# Editing a minibinder against an HTH arsR-type domain-containing protein

The target is an HTH arsR-type domain-containing protein from Subtercola.

Target sequence: MVESLLRESNDEIVALSYRALGIKPVRLEILRLILARGETSAAHLMAEFGLSRNGVLCHLRSLTAAGLLHERHDTHPRGSGPITYWSADAENASIMLDTLLDYMTGIDP

Starting binder: MLTLRERAEIVKERVVEILKKYFDIKEVELEEDEFEDYKVYYIDIFLPEDDLIITIELIRKKDGSLWLGVEVGENGRVDYIKIPQ

The two are predicted to dock like this:
Amino acid sequence: MVESLLRESNDEIVALSYRALGIKPVRLEILRLILARGETSAAHLMAEFGLSRNGVLCHLRSLTAAGLLHERHDTHPRGSGPITYWSADAENASIMLDTLLDYMTGIDP
Amino acid sequence: MLTLRERAEIVKERVVEILKKYFDIKEVELEEDEFEDYKVYYIDIFLPEDDLIITIELIRKKDGSLWLGVEVGENGRVDYIKIPQ
Repeated sequence: MVESLLRESNDEIVALSYRALGIKPVRLEILRLILARGETSAAHLMAEFGLSRNGVLCHLRSLTAAGLLHERHDTHPRGSGPITYWSADAENASIMLDTLLDYMTGIDP
Repeated sequence: MLTLRERAEIVKERVVEILKKYFDIKEVELEEDEFEDYKVYYIDIFLPEDDLIITIELIRKKDGSLWLGVEVGENGRVDYIKIPQ
């Protein structure tokens, strides 16, 4: 019985980790979504996370500055005006997360 | 008669001109989006702090009405107002 309670689904372990570590997960969940589902626009993220445009852009700009996302500037598919898409750099994300894990667990870099 | 894009370019230039007197602007971007019921132009103005953004939204609805929205910062939101053509 105790063991089954300790082996919750990955989603529950992740949620527990966010709460226990004091992580406000929105920026991390944005990165995760782009890694999992591919290139996206600000409008899609606004809808997915219930955020304002500035709420989304602040995260996207920070992640891009860190090298975790890349911008692609294009023309809107139904118009002639500009639109930006963001894609994730899976290699940089993996390096950053592995580095953070090693640091947190006391493994020498 | 000005298109939504032409209005957005004018608003962008005027707002940037005013803000440059007080701030060092990092970047200004213009973005279009189109939905079933309206078309929007976003003017995103990025100020020295990574999280400080001023976004101006110009919206043309199907009925021809023009609407303006302004957001300052990541947790700021103002209601949209109808403006003259």

All structures and binding effects here are computed rather than measured, so they may be mistaken.

## Glu29 to Arg

Changing Glu29 to Arg, on the binder's first strand, is predicted to strengthen binding. The original glutamate sits near the target's Glu71, pairing like charges, whereas arginine forms a salt bridge with it. Arg29 also comes close to the target's positive Arg61, but turning repulsion into attraction at Glu71 seems to outweigh that cost. This variant becomes the running best.

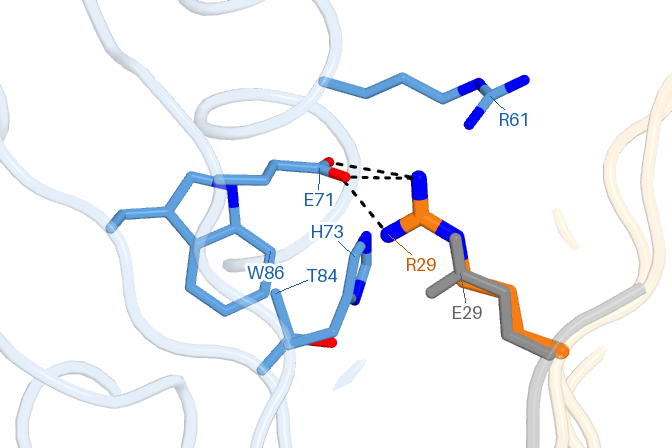
Glu29 to Arg, with the old side chain in gray, the new one in orange and target residues including Arg61 and Glu71 in blue. These views use one predicted model apiece and draw its polar contacts as dashes; some don't hold up in repeat predictions, and the text doesn't count them.

## Asp51 to Lys

On the binder's third strand, Asp51 to Lys leaves predicted binding about the same. Aspartate only grazes the target's Arg27 and Cys58, and lysine only grazes Cys58. With so little contact in this model, reversing the charge probably has little to disturb. Asp51 stays.

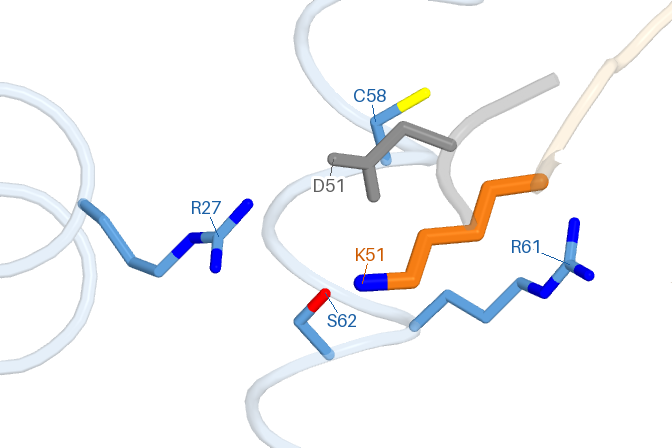
Asp51 to Lys, shown with target Arg27, Cys58, Arg61 and Ser62.

## Glu31 to His

The variant with Glu31 to His, on the first strand, is predicted to bind worse. Histidine preserves the packing against target Ile83 and Thr84 and the hydrogen bonds to Thr84, but loses the salt bridge to target Arg53. The missing negative charge is a plausible cause, although contacts around target Arg61 also rearrange. The edit is dropped.

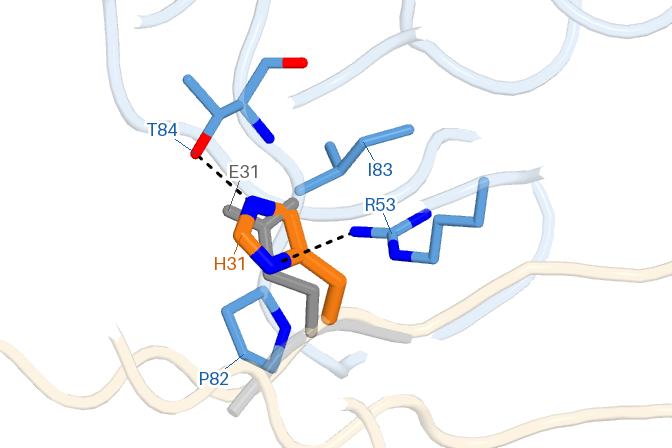
Glu31 to His beside target Arg53, Pro82, Ile83 and Thr84.

## Asp33 to Glu and Glu34 to Asp

Together, the first-strand edits Asp33 to Glu and Glu34 to Asp are expected to help. The longer Glu33 keeps the hydrogen bond to target His76, and now also rests against target Ala43 and forms a salt bridge with Arg78. Asp34 retains a backbone hydrogen bond to that arginine and adds packing against it.

Next door, binder Glu32 gains contacts with Gly79 and Ser80 of the same target loop. The acids appear to fit this loop better, though neither edit can be credited alone. Both are carried forward.

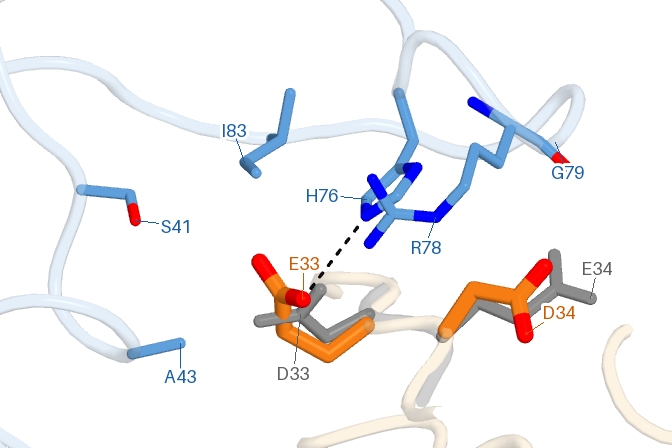
Asp33 to Glu and Glu34 to Asp, with target residues including Ala43, His76 and Arg78.

## Glu32 to Asp and Glu71 to Leu

Pairing Glu32 to Asp on the binder's first strand with Glu71 to Leu on its fourth is predicted to weaken binding. Glu32 lies against the target loop, hydrogen bonding to the backbone of Ser80 and Gly81 and pairing its own backbone with that of Pro82. The shorter aspartate hardly reaches the loop.

Leu71 still touches target Asn54, but the hydrogen bonds to Ser52 and Asn54 disappear. Either set of losses could explain the result, and neither edit is kept.

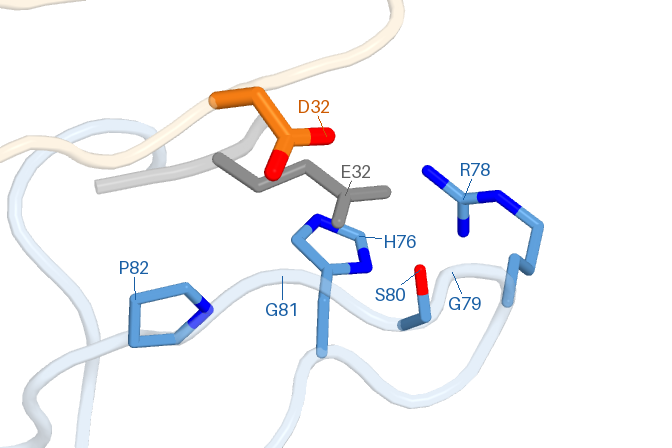
Glu32 to Asp, with target His76 and Arg78 through Pro82.

## Phe35 to Tyr and Glu49 to Pro

With Phe35 to Tyr on the first strand and Glu49 to Pro in a loop, the binder is predicted to bind better. Tyrosine leans on target Ala43 as phenylalanine does, and neither residue at position 49 makes a lasting target contact.

Elsewhere, binder Asp51 gains a salt bridge with target Arg61. Proline might restrict the loop in a way that positions Asp51, but the edited residues' own contacts do not explain the gain. Both edits join the running best.

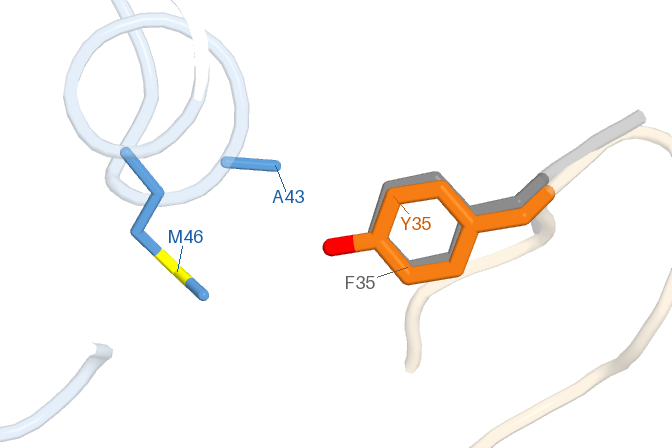
Phe35 to Tyr beside target Ala43 and Met46.

## Glu31 to Ser and Glu71 to Leu

Combining Glu31 to Ser with Glu71 to Leu in the binder is expected to hurt greatly. The variant cannot be placed reliably on the target, so its contacts are unknown. In the running best, these glutamates hydrogen bond to separate target patches: Glu31 to Thr84, and Glu71 to Ser52 and Asn54. A short serine and a nonpolar leucine may loosen both at once. The glutamates stay.

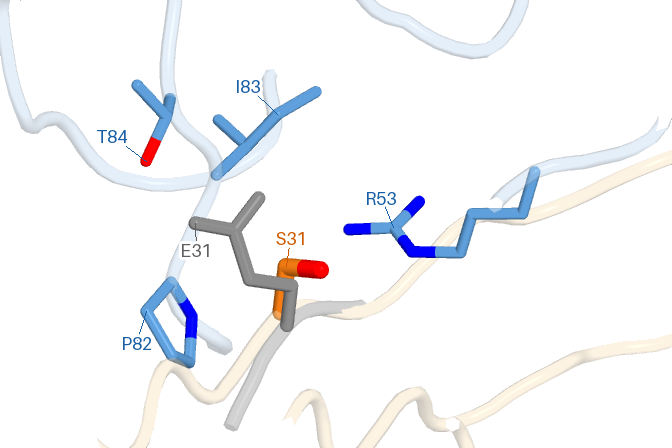
Glu31 to Ser, with the variant laid onto the earlier design's pose near target Arg53, Ile83 and Thr84.

## Glu31 to Gln and Tyr41 to Ser

Glu31 to Gln, together with Tyr41 to Ser on the second strand, is predicted to weaken binding. Glutamine has glutamate's length without its charge, and keeps the hydrogen bonds to target Thr84 and the contact with Ile83. Serine gives up tyrosine's faint contact with target Gly81 and Pro82.

Binder Glu32 also loses part of its hold on the target loop. The cause could be the neutralized charge or lost support from the tyrosine ring. Both edits are discarded.

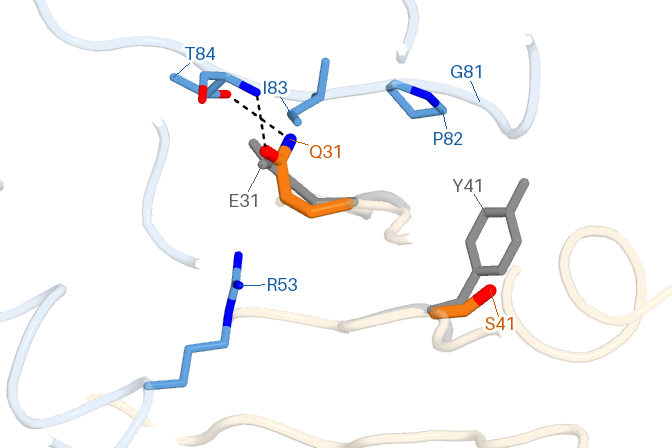
Glu31 to Gln and Tyr41 to Ser, with target Arg53 and Gly81 through Thr84.

## Glu32 to Gln and Glu71 to Asp

The binder carrying Glu32 to Gln and Glu71 to Asp is predicted to bind far worse. Gln32 keeps the backbone pairing with target Pro82, but loses the contact with Gly79 and the hydrogen bond to Ser80. Asp71 remains against target Asn54, yet no longer hydrogen bonds to Ser52 or to the Asn54 backbone.

Both edits look conservative, which suggests that charge at position 32, reach at position 71, or both are important. The running best is unchanged.

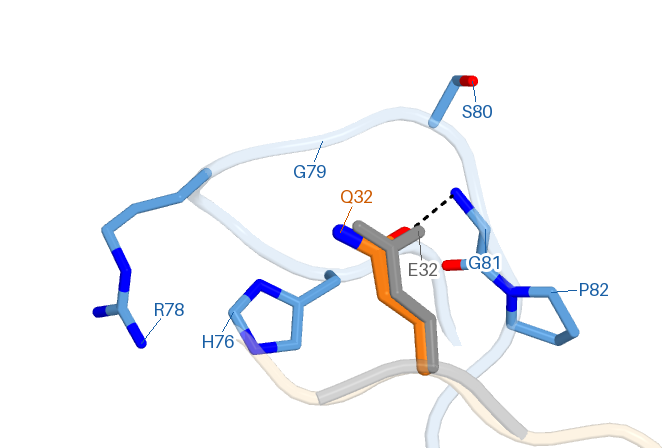
Glu32 to Gln, with target residues including His76, Gly79, Ser80 and Pro82.

## Glu32 to Ala and Gly73 to Asn

Glu32 to Ala plus Gly73 to Asn, in a binder loop, is expected to hurt substantially. Alanine preserves the backbone pairing with target Pro82 and touches Ser80 and Gly81, but its methyl group cannot hydrogen bond to them. Asn73 keeps glycine's backbone hydrogen bond to target Asn54, while binder Tyr35 loses contact with target Ala43.

New hydrogen bonds from binder Asp34 and Tyr41 to target Ser80 apparently cannot compensate. Losing the Glu32 side chain is a likely cost, though replacing a flexible glycine may contribute. Neither edit is retained.

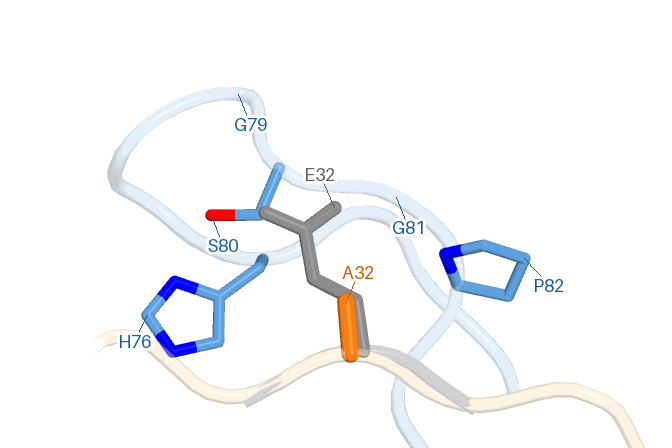
Glu32 to Ala beside target His76 and Gly79 through Pro82.

## Glu33 to His and Tyr42 to Trp

Predicted binding barely changes with Glu33 to His and the second-strand edit Tyr42 to Trp. Histidine stays against target Ala43 but loses the hydrogen bond to His76 and the salt bridge to Arg78. The larger tryptophan keeps tyrosine's contact with target Arg53 and extends to Ala43 and Met46.

Binder Glu31 also loses its hydrogen bonds to target Thr84. Added packing may roughly offset the lost polar contacts, and the pair is not adopted.

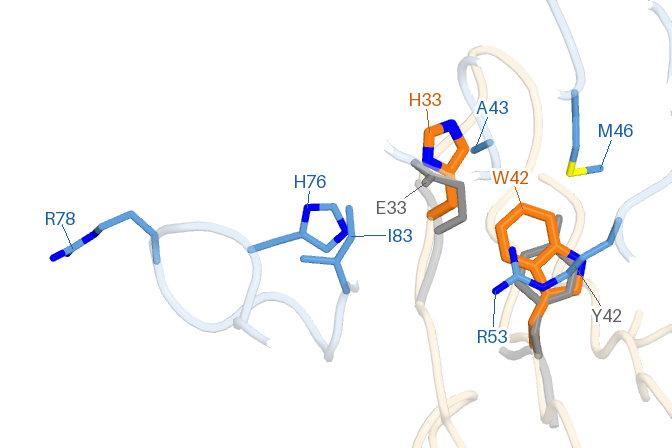
Glu33 to His and Tyr42 to Trp, with target residues including Ala43, Met46, Arg53 and Arg78.

## Glu31 to Arg

On its own, Glu31 to Arg is predicted to weaken binding severely. No dependable bound arrangement emerges, so the explanation rests on the old contacts. Glutamate fits against target Ile83 and Thr84, close to Arg53, where a longer, positive side chain would plausibly be crowded and repelled. A preference for an acid also fits the histidine, serine and glutamine variants. Glu31 remains.

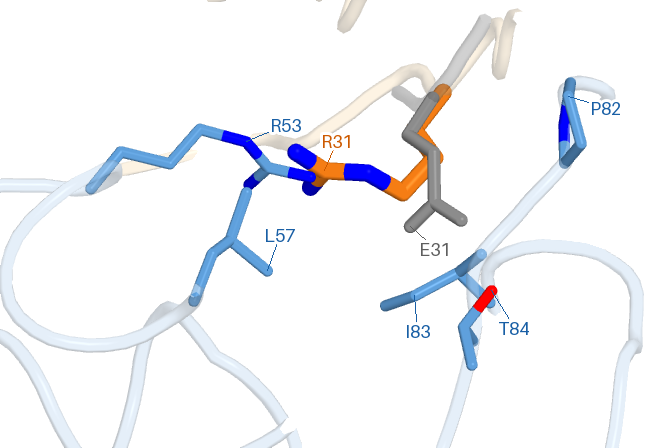
Glu31 to Arg, with the variant overlaid on the earlier design's pose near target Arg53, Leu57, Ile83 and Thr84.

## Glu71 to Thr

Changing the binder's Glu71 to Thr is expected to hurt. Threonine still touches target Asn54 but lacks glutamate's hydrogen bonds to Ser52 and Asn54, and a new backbone hydrogen bond from binder Glu74 to target Ser52 does not appear to replace them. Consistent with the leucine and aspartate variants, this site seems to need both length and a hydrogen-bonding tip. The edit is left out.

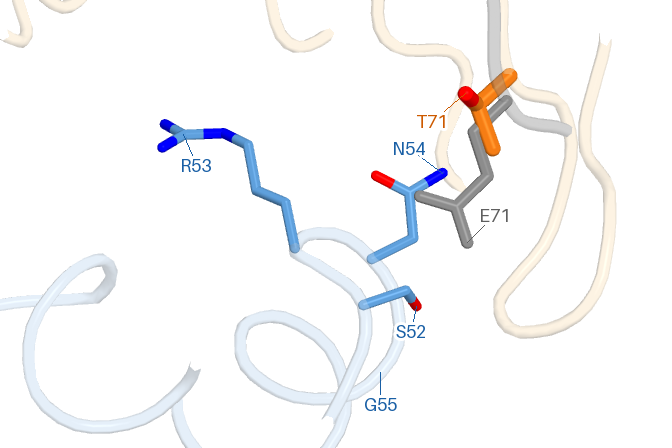
Binder Glu71 to Thr, with target Ser52, Arg53, Asn54 and Gly55.

## Asp44 to Thr

Asp44 to Thr, on the second strand, is expected to make little difference. Aspartate forms a salt bridge with target Arg53 and sits against both Arg53 and Leu57, while threonine only brushes them. Binder Glu31 loses some contacts too, so the contacts do not explain why the edit is tolerated. The running best keeps Asp44.

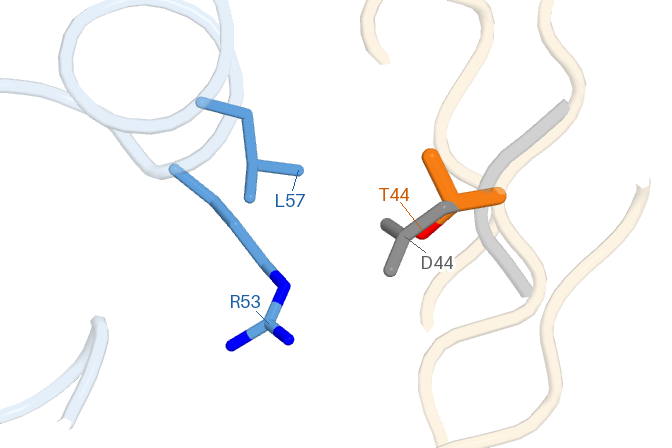
Asp44 to Thr beside target Arg53 and Leu57.

## Ile53 to Gln and Gly73 to His

The variant combining Ile53 to Gln on the third strand with Gly73 to His is predicted to bind much worse. Its position on the target is too uncertain to assign contacts. In the running best, Ile53 nestles against target Asn54, Leu57 and Cys58, and the backbones of both Ile53 and Gly73 hydrogen bond to Asn54.

Polar glutamine may suit this largely nonpolar patch poorly, or histidine may crowd the binder loop. Neither is carried forward.

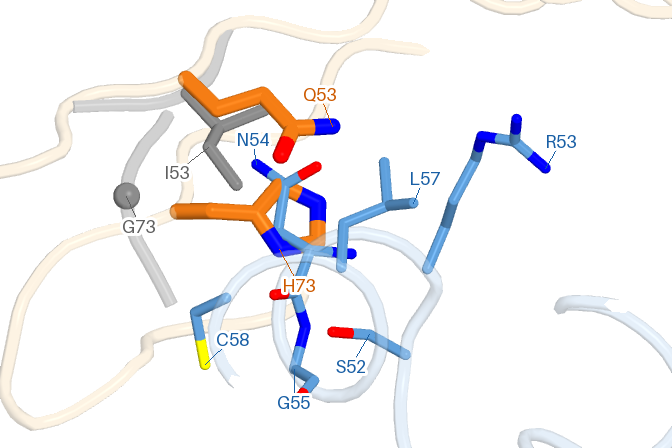
Ile53 to Gln and Gly73 to His, with the variant laid onto the earlier design's pose near target Asn54, Leu57 and Cys58.

## Asp44 to Glu

Lengthening Asp44 to Glu is predicted to strengthen binding. Glutamate keeps the salt bridge to target Arg53 and the contact with Leu57, though it no longer packs against the arginine. Its extra methylene might allow a more relaxed salt bridge, but no new contact accounts for the gain. The edit is kept.

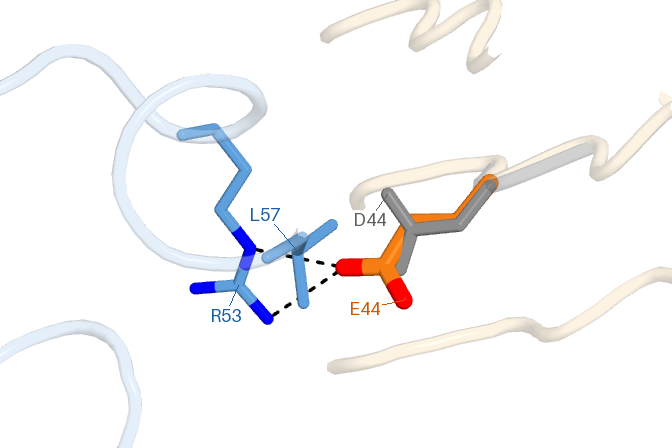
Asp44 to Glu beside target Arg53 and Leu57.

## What this target wants from a binder

The best design overall carries Glu29 to Arg, Asp33 to Glu, Glu34 to Asp, Phe35 to Tyr, Asp44 to Glu and Glu49 to Pro. It is predicted to bind far better than the starting binder.

Final binder: MLTLRERAEIVKERVVEILKKYFDIKEVRLEEEDYEDYKVYYIEIFLPPDDLIITIELIRKKDGSLWLGVEVGENGRVDYIKIPQ

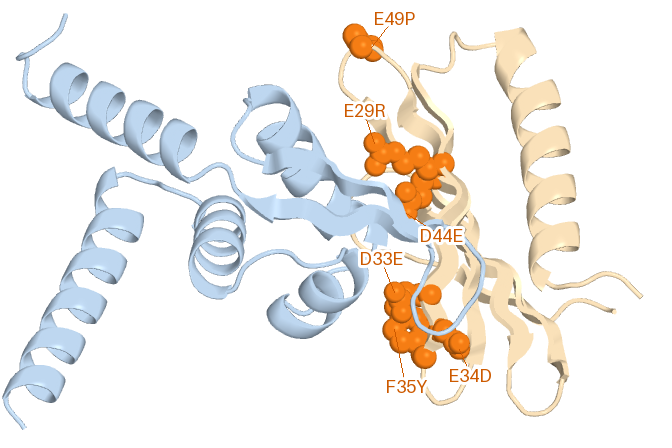
The final complex, with the target in pale blue, the binder in pale orange and side chains that differ from the start as orange spheres.

The predictions favor an acidic stretch of binder strand running along the target from His76 to Thr84. That means glutamate at position 31 for target Thr84, glutamate at 32 for the loop backbone, and Glu33 with Asp34 around target Arg78. Charge preference is local, however: position 29 faces the target's Glu71 and does better as arginine.

Along the target helix bearing Arg53 and Asn54, the models favor glutamate at binder positions 44 and 71, with hydrophobic Ile53 and small Gly73 left in place. Tyr35 and Pro49 are supported only as a pair.

The predictions argue against removing or reversing the charge at binder position 31, and against shorter or nonpolar side chains at 71. Replacing Glu32, Ile53 or Gly73 also looks risky, although that evidence comes entirely from paired edits.